Q: The target is testis-expressed protein 30, isoform X4, from Homininae: MYKYDTVFCICYLETLLKILDNTKVSLNQACPTHGPHMAQDSFERGPTQNYLKTSGEYKLAGVFLGGRSMGSRAAASVMCHIEPDDGDDFVRGLICISYPLHHPKQQHKLRDEDLFRLKEPVLFVSGSADEMCEKNLLEKVAQKMQAPHKIHWIEKANHSMAVKGRSTNDVFKEINTQILFWIQEITEMDKKCH
The binder is a nanobody, numbered sequentially along its chain: EVQLQASGGGLVQAGGSLRLSCAASGSGFTIYSMAWYRQSPGKERELVAKSYSRISYVADSVKGRFTISNDAAKNTVDLQMNSLKPEDTAVYYCNARIWRRGSTTSTSANVWGQGTQVTVSS

This is the structural model for those sequences.
Amino acid sequence: MYKYDTVFCICYLETLLKILDNTKVSLNQACPTHGPHMAQDSFERGPTQNYLKTSGEYKLAGVFLGGRSMGSRAAASVMCHIEPDDGDDFVRGLICISYPLHHPKQQHKLRDEDLFRLKEPVLFVSGSADEMCEKNLLEKVAQKMQAPHKIHWIEKANHSMAVKGRSTNDVFKEINTQILFWIQEITEMDKKCH
Amino acid sequence: EVQLQASGGGLVQAGGSLRLSCAASGSGFTIYSMAWYRQSPGKERELVAKSYSRISYVADSVKGRFTISNDAAKNTVDLQMNSLKPEDTAVYYCNARIWRRGSTTSTSANVWGQGTQVTVSS
Repeated sequence: MYKYDTVFCICYLETLLKILDNTKVSLNQACPTHGPHMAQDSFERGPTQNYLKTSGEYKLAGVFLGGRSMGSRAAASVMCHIEPDDGDDFVRGLICISYPLHHPKQQHKLRDEDLFRLKEPVLFVSGSADEMCEKNLLEKVAQKMQAPHKIHWIEKANHSMAVKGRSTNDVFKEINTQILFWIQEITEMDKKCH
Repeated sequence: EVQLQASGGGLVQAGGSLRLSCAASGSGFTIYSMAWYRQSPGKERELVAKSYSRISYVADSVKGRFTISNDAAKNTVDLQMNSLKPEDTAVYYCNARIWRRGSTTSTSANVWGQGTQVTVSS
């Protein structure tokens, strides 16, 4: 019933989580984003020229997979099954929001096996008060990963990304800003160096 | 600390060949891509060839004549230059885009080698 399809999306990881909570995982989704699409087959530089190159002869250069909570685990598992020898390095990285590294009462049982198999860059955006992801444990896991990583801690955020004294929109803005900065860093590495 | 060492330049007659080699040394990094740039007098530095994973790019001006190859185990990238022309005369620079491993973050960095002169006589 449910399948993964190829998806290009910058900001709607909640939709991916919904799809990944089913018994089937799909790479494609109809992303309802109004944000820019990423296109990568040009050596041109400049914000106006780069962010809308999806028409004419230019192609989508790649996608980022991601998810929230159990969706991030499912996205990691999907990435482990993508053949590294496929002729197109289309999946450029993984975004994990509130990665559920362990059960709150079972910090000795880590859900990290798939993380060690990843080779593409991984962004973790996690709450420093997340009882399903102890800060020191995630940092130790990330240091053992072969994949390049970045961890952004949302100070005092719990598993639901709630922070006392901050609005939900304020926290989501921080998350989205970090995701966009990280995506830009990766896509700039594909371009001409200076 | 990461350092790039380029070698293999020199003087060659038109129609000849040269092979440039670049080796990355140091610890605490992973290479994302390696590339060759060149700069002729009075011109801006231009990308000649780039290697990322199994994908290679070669600039149109040298397509069919230059080939880029890498050896990930040795952290080296080579540029095989065939059918050289006087307009290929330039200083050739090796470049690497790397991930530096940190405690909570891998950060990207851009590393340049010293140039090596290639001179093609007519």
How does it sit?

A: Its CDR3 runs along the target's H149 to I151 strand, and its W99 nestles among target P121, P148, E185, I186 and M189. CDR1 and CDR2 reach target D89, M189 and D190, while the framework meets target C193. All structures and binding changes here are computed, with no measurement to confirm them.

Q: Does G102->K leave binding unchanged?

A: No, predicted binding goes down. This CDR3 glycine only grazes target H149, and the lysine mutant has no reliable placement. The contacts don't explain it, though the loop may need glycine's flexibility.

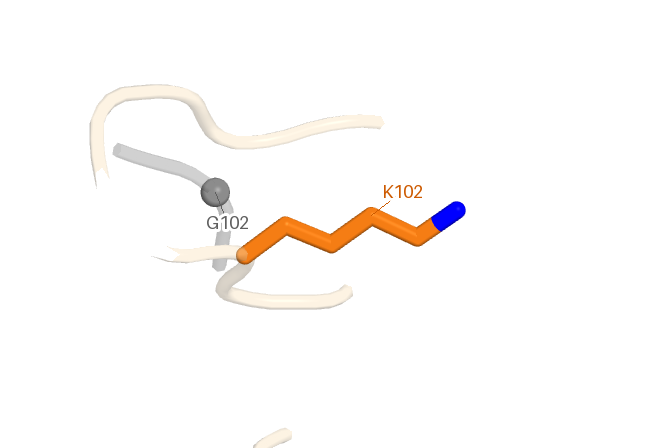
G102->K overlaid on the earlier pose, with the old side chain gray, the new one orange and no target residue (blue elsewhere) near enough to draw. These views use one predicted model apiece and draw its polar contacts as dashes; the text goes by what most predictions agree on, which may be fewer bonds.

Q: Does binding get worse or better with K50->A?

A: Worse, most likely. This CDR2 lysine hydrogen-bonds to the backbone of target M189 and D190. Alanine cannot, which may be why the mutant finds no convincing pose.

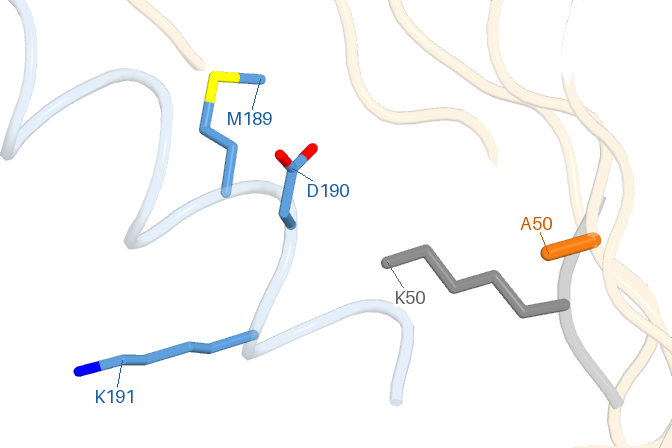
K50->A with target M189, D190 and K191.

Q: Does R97->N make the binder stick better?

A: No, it is predicted to bind worse. The CDR3 arginine bonds to the backbone of target E188 and lies against M189 and C193. Asparagine is probably too short for this, and the pose becomes uncertain.

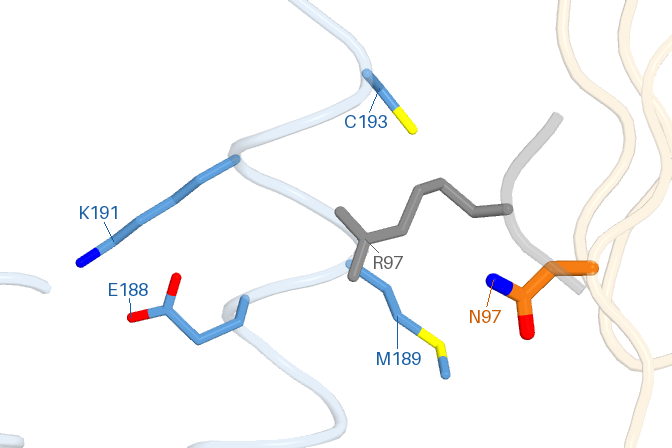
R97->N with target E188, M189, K191 and C193.

Q: Is binding unchanged by S53->N/S103->T/T104->E?

A: No, modelled binding drops, and no dependable pose emerges. Originally, S53 in CDR2 bonds to target D89. In CDR3, S103 skims the surface, while T104 pairs backbones with target I151 and touches E139. A glutamate might repel E139, but no edit is isolated.

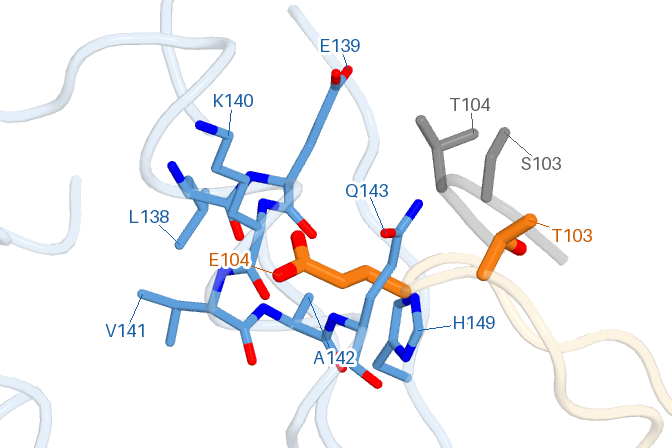
T104->E/S103->T overlaid on the earlier pose, near target E139, Q143 and H149.

Q: Worse or better with Y32->F/S53->K/R54->G?

A: Worse, by prediction, with no trustworthy placement. Phenylalanine lacks the hydroxyl that likely links CDR1's Y32 to target D190. In CDR2, the edits replace S53, a partner of target D89, and R54, which brushes P84 and D89. Any of them could be responsible.

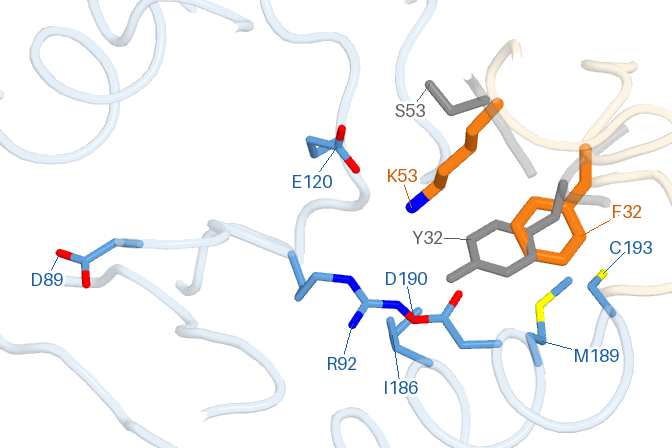
Y32->F/S53->K near target D89, M189 and D190.

Q: Does Y52->R improve binding?

A: Yes, the predicted gain is large. The CDR2 tyrosine hardly reaches target D89, whereas arginine forms salt bridges with both D89 and D190. These apparently outweigh the like charge of target R92 nearby. Binder Y32 also gains a bond to R92, and binder R101 one to the target's Q146 backbone. This mutant becomes the running best.

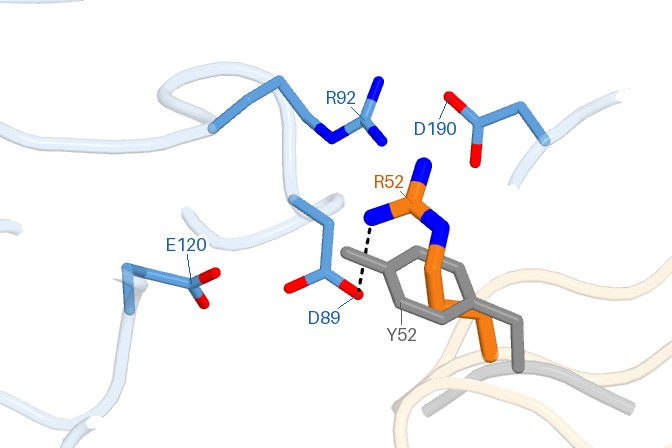
Y52->R with target D89, R92, E120 and D190.

Q: Does T30->S/S53->D/S103->N leave binding where it is?

A: No, computed binding falls. Position 30 in CDR1 stays at the fringe by target P148, and position 103 keeps its backbone bond to target Q143. The likeliest cause is D53, which brings negative charge near target D89 and E120, though it is not tested alone.

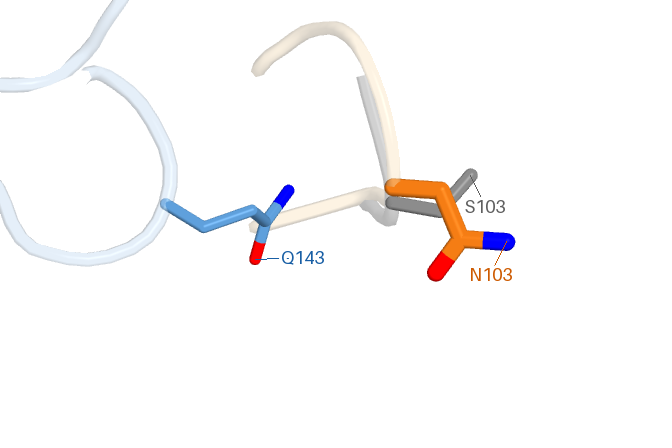
S103->N with target Q143.

Q: Which way does I55->R move binding?

A: Most likely neither way. The CDR2 isoleucine rests against target D89, while arginine makes a salt bridge with D88 but nears target R92. Attraction and repulsion may cancel, and the running best keeps I55.

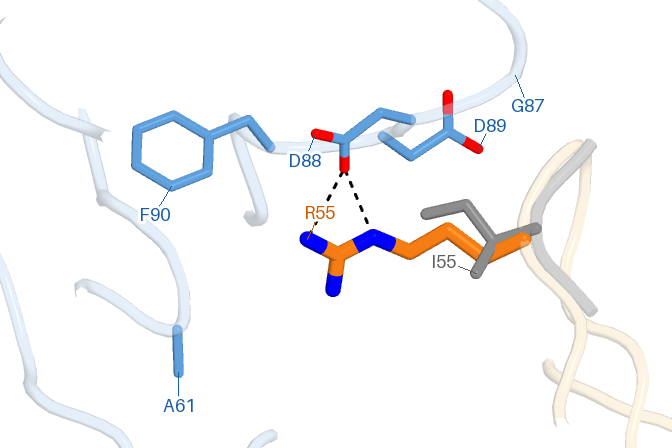
I55->R near target D88, D89 and F90.

Q: Does Y32->M/R52->E/R101->S help the binder stick?

A: No, predicted binding is far worse, without a credible pose. The edits remove Y32's bonds to target R92 and D190, R52's salt bridges, and the side chain of CDR3's R101, which bonds to the target backbone at A142, M145 and Q146. Glutamate facing two aspartates looks unfavorable, but its share is unknown.

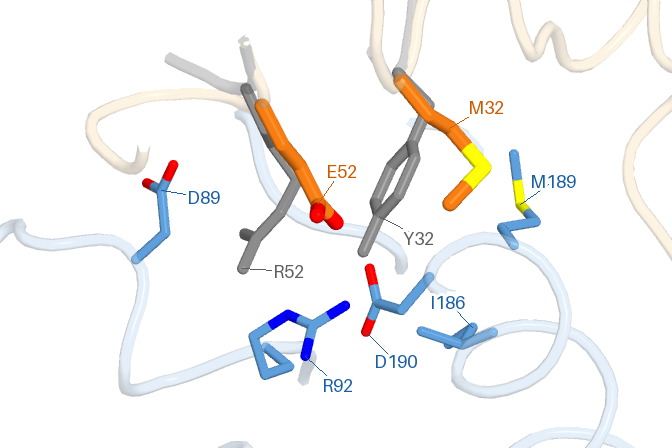
Y32->M/R52->E overlaid on the earlier pose, near target D89, R92 and D190.

Q: Does Y32->H leave binding unchanged?

A: No, it is expected to weaken. Tyrosine bonds to target R92 and D190 and leans on M189. The mutant docks differently, with histidine bonding to target D89 and E120 and touching K119. In this background, histidine seems unable to hold the original arrangement.

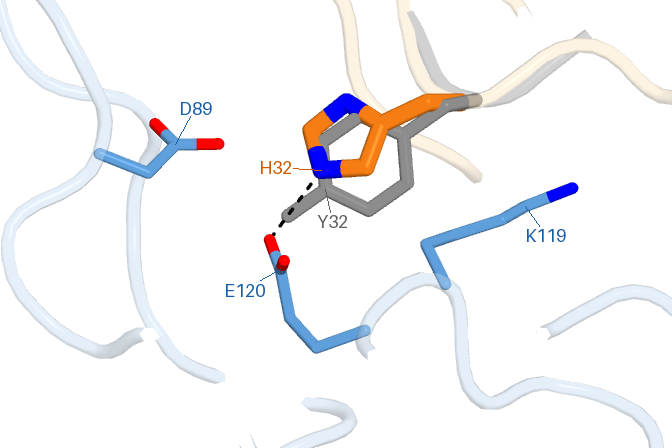
Y32->H near target D89, K119 and E120, with the old binder overlaid on the new pose.

Q: Is binding worse or better with T105->N?

A: Better, most likely. The CDR3 threonine only skims target H149 and K150. Asparagine lies against K150 and bonds to the I151 backbone, so its amide plausibly suits this strand's edge. Binder R97 also regains its bond to the target's E188 backbone. The running best now carries R52 and N105.

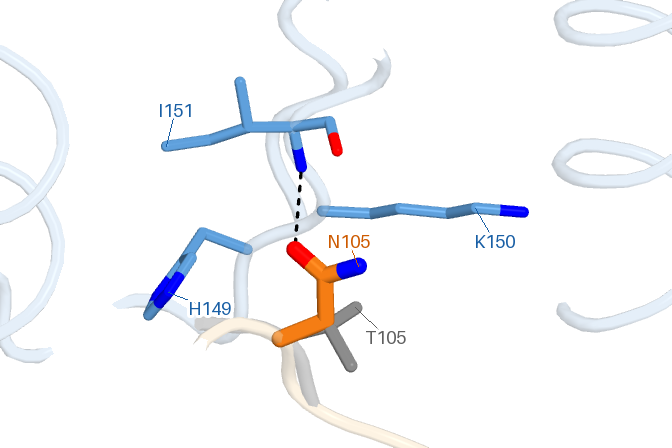
T105->N with target H149, K150 and I151.

Q: Does Y32->H/R97->L/T104->G strengthen binding?

A: No, the model makes it much weaker, and the pose shifts. H32 trades target R92, M189 and D190 for I186. L97 loses arginine's bonds to the backbone of target E188 and K191, and G104 lacks threonine's backbone bond to target H149. Framework contacts with target K192 and C193 also go, and the new contacts, such as binder T30 with target H149, apparently don't compensate.

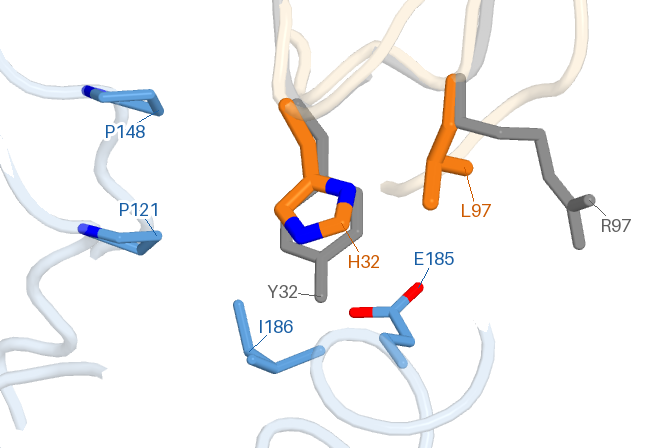
Y32->H/R97->L near target P148, E185 and I186, with the old binder overlaid on the new pose.

Q: Is binding the same with R97->I?

A: No, predicted binding declines. Isoleucine still touches target M189 but loses C193 and both backbone bonds. Binder S108 and W112 also lose contacts with target E185 and C193, respectively. Together with the asparagine result, this suggests that position 97 needs both length and a polar tip.

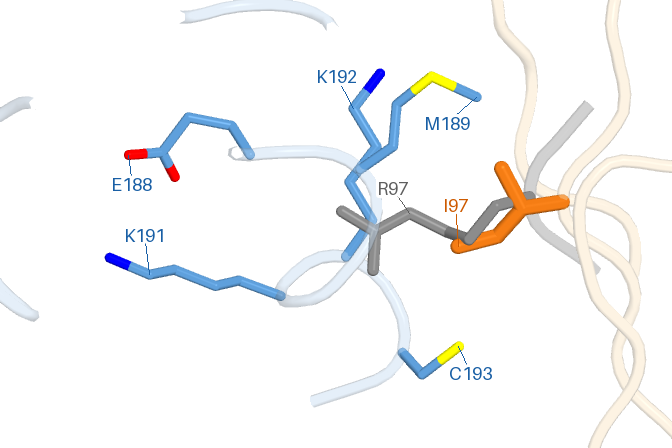
R97->I with target E188, M189, K191 and C193.

Q: Worse or better with Y32->H/I55->R/T104->G?

A: Better, most likely. H32 keeps target M189 and D190, giving up the bond to R92. R55 leaves target D89 and bonds to the backbone of D88 and H194. G104 keeps the backbone bond to target H149 and adds one to Q143. Binder K50 rearranges toward target M189, K191 and C193, while framework Y37 lets go of C193.

All three edits join the running best. Earlier, H32 alone was worse and R55 alone was neutral, so context may matter, but none can be credited individually.

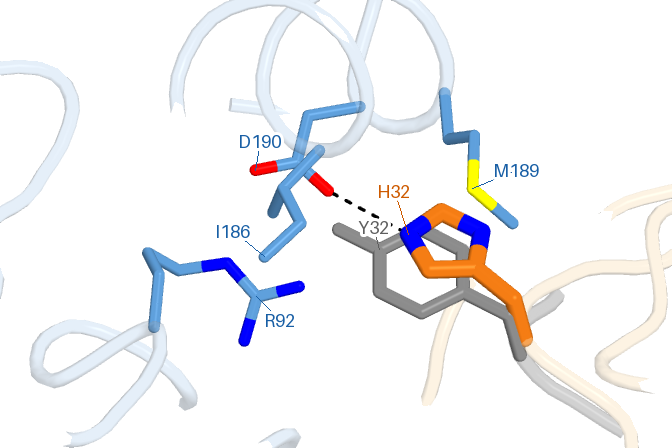
Y32->H with target R92, I186, M189 and D190.

Q: Does S106->Y make the binder stick better?

A: No, modelled binding is far worse. This CDR3 serine touches target P148 and bonds to the H149 backbone. Tyrosine meets P148 and M189 in a different pose, without those bonds. The ring is probably too bulky for such close backbone pairing.

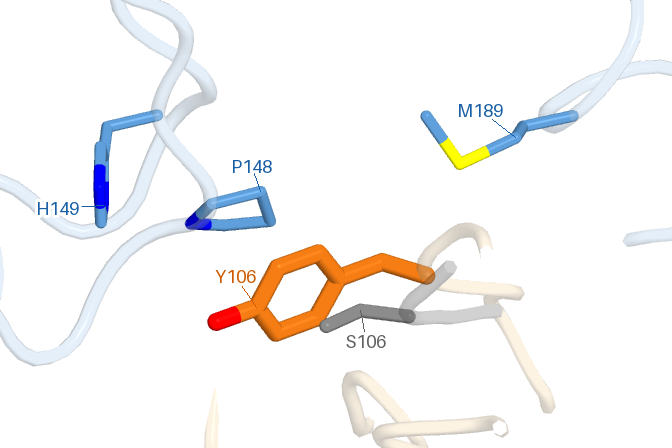
S106->Y near target P148, H149 and M189, with the old binder overlaid on the new pose.

Q: Does R52->K/R54->K/Y57->F leave binding unchanged?

A: No, computed binding goes down and the pose changes. All three lie in CDR2. K52 bridges target D89 and E120 instead of D89 and D190. K54 loses arginine's links to target P84 and D88, and F57 moves from target K192 to P84, D85 and D86. Preserving charge and aromatic character is apparently not enough.

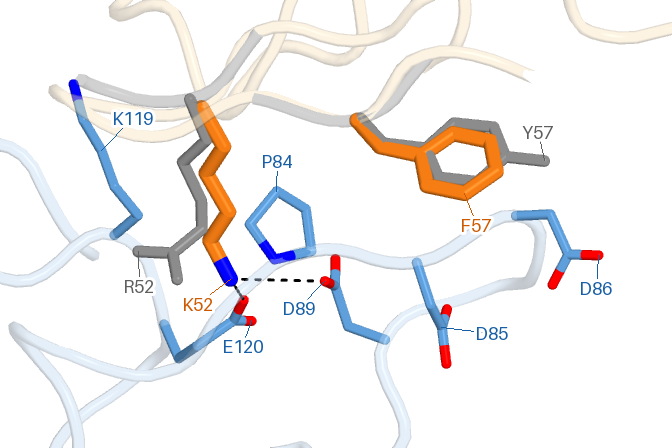
R52->K/Y57->F near target P84, D85, D89 and E120, with the old binder overlaid on the new pose.

Q: Which way does binding go with S33->A/R101->W/S103->G?

A: Much worse, by prediction. A33 in CDR1 loses a faint touch on target M189, and G103 retains the backbone bond to target Q143. W101 makes no lasting contact where arginine bonded to the backbone of target Q143 and M145. That loss is the leading suspect, though it is not isolated. Binder K50 and Y37 also revert toward their earlier contacts.

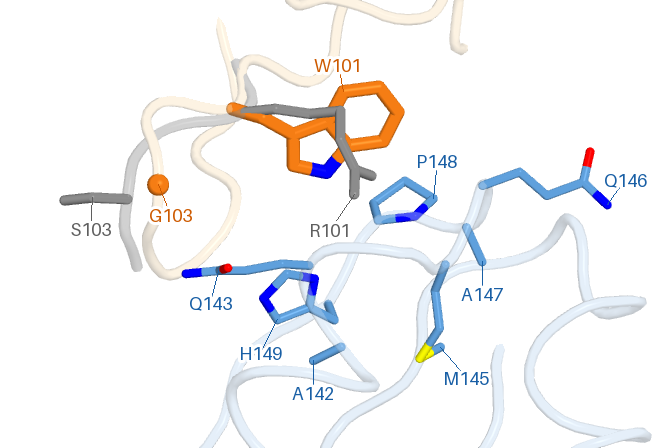
R101->W/S103->G near target Q143, M145 and H149.

Q: Does H32->I improve binding?

A: No, the predicted loss is large. Histidine lies against target M189 and D190 and bonds to D190, whereas isoleucine holds no stable contact. Binder L47 and K50 also lose contacts across target K191 to C193, though R55 gains a bond to the target's A61 backbone. A polar ring seems to suit this position better than a branched hydrocarbon.

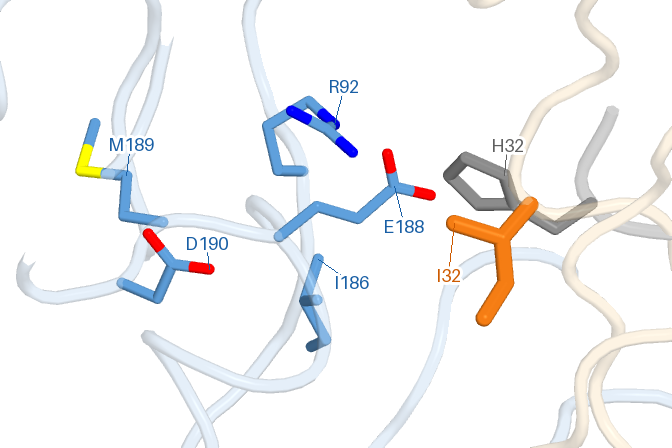
H32->I near target R92, M189 and D190.

Q: Which design is best overall?

A: The one carrying Y32->H/Y52->R/I55->R/T104->G/T105->N, which has a confidently modelled interface and is predicted to bind far better than the start: EVQLQASGGGLVQAGGSLRLSCAASGSGFTIHSMAWYRQSPGKERELVAKSRSRRSYVADSVKGRFTISNDAAKNTVDLQMNSLKPEDTAVYYCNARIWRRGSGNSTSANVWGQGTQVTVSS

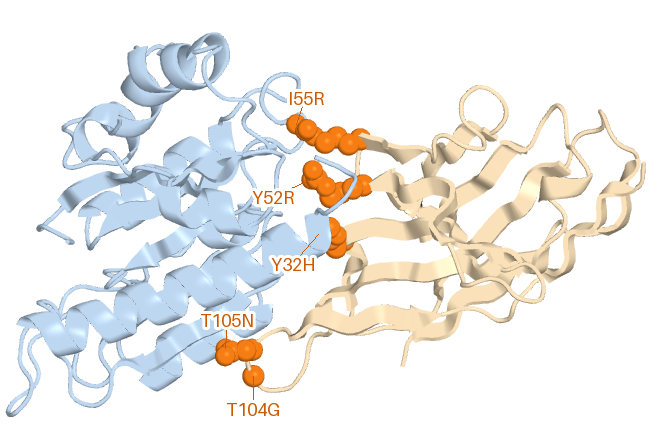
The final complex, with the target pale blue, the binder pale orange and the changed side chains as orange spheres.

Q: What does this target want from a binder?

A: The predictions favor positive charge in CDR2, above all an arginine at 52 that spans target D89 and D190. Binder R54 and R55 meet target D88, although R55 shows no benefit alone. Position 32 appears to need a ring that can bond to target D190, either tyrosine or histidine depending on context.

They also favor long, basic side chains at binder 50, 97 and 101, the first two beside target M189 and the last reaching the backbone around Q143 and M145. Along the target's H149 strand, the preferred CDR3 has glycine at 102, asparagine at 105 and a small serine at 106. Binder W99 supplies the main hydrophobic contact, though it is never varied.

The predictions argue against acidic residues facing target D89, bulk at binder 106, and short or nonpolar replacements for the side chains that bond to the target's backbone.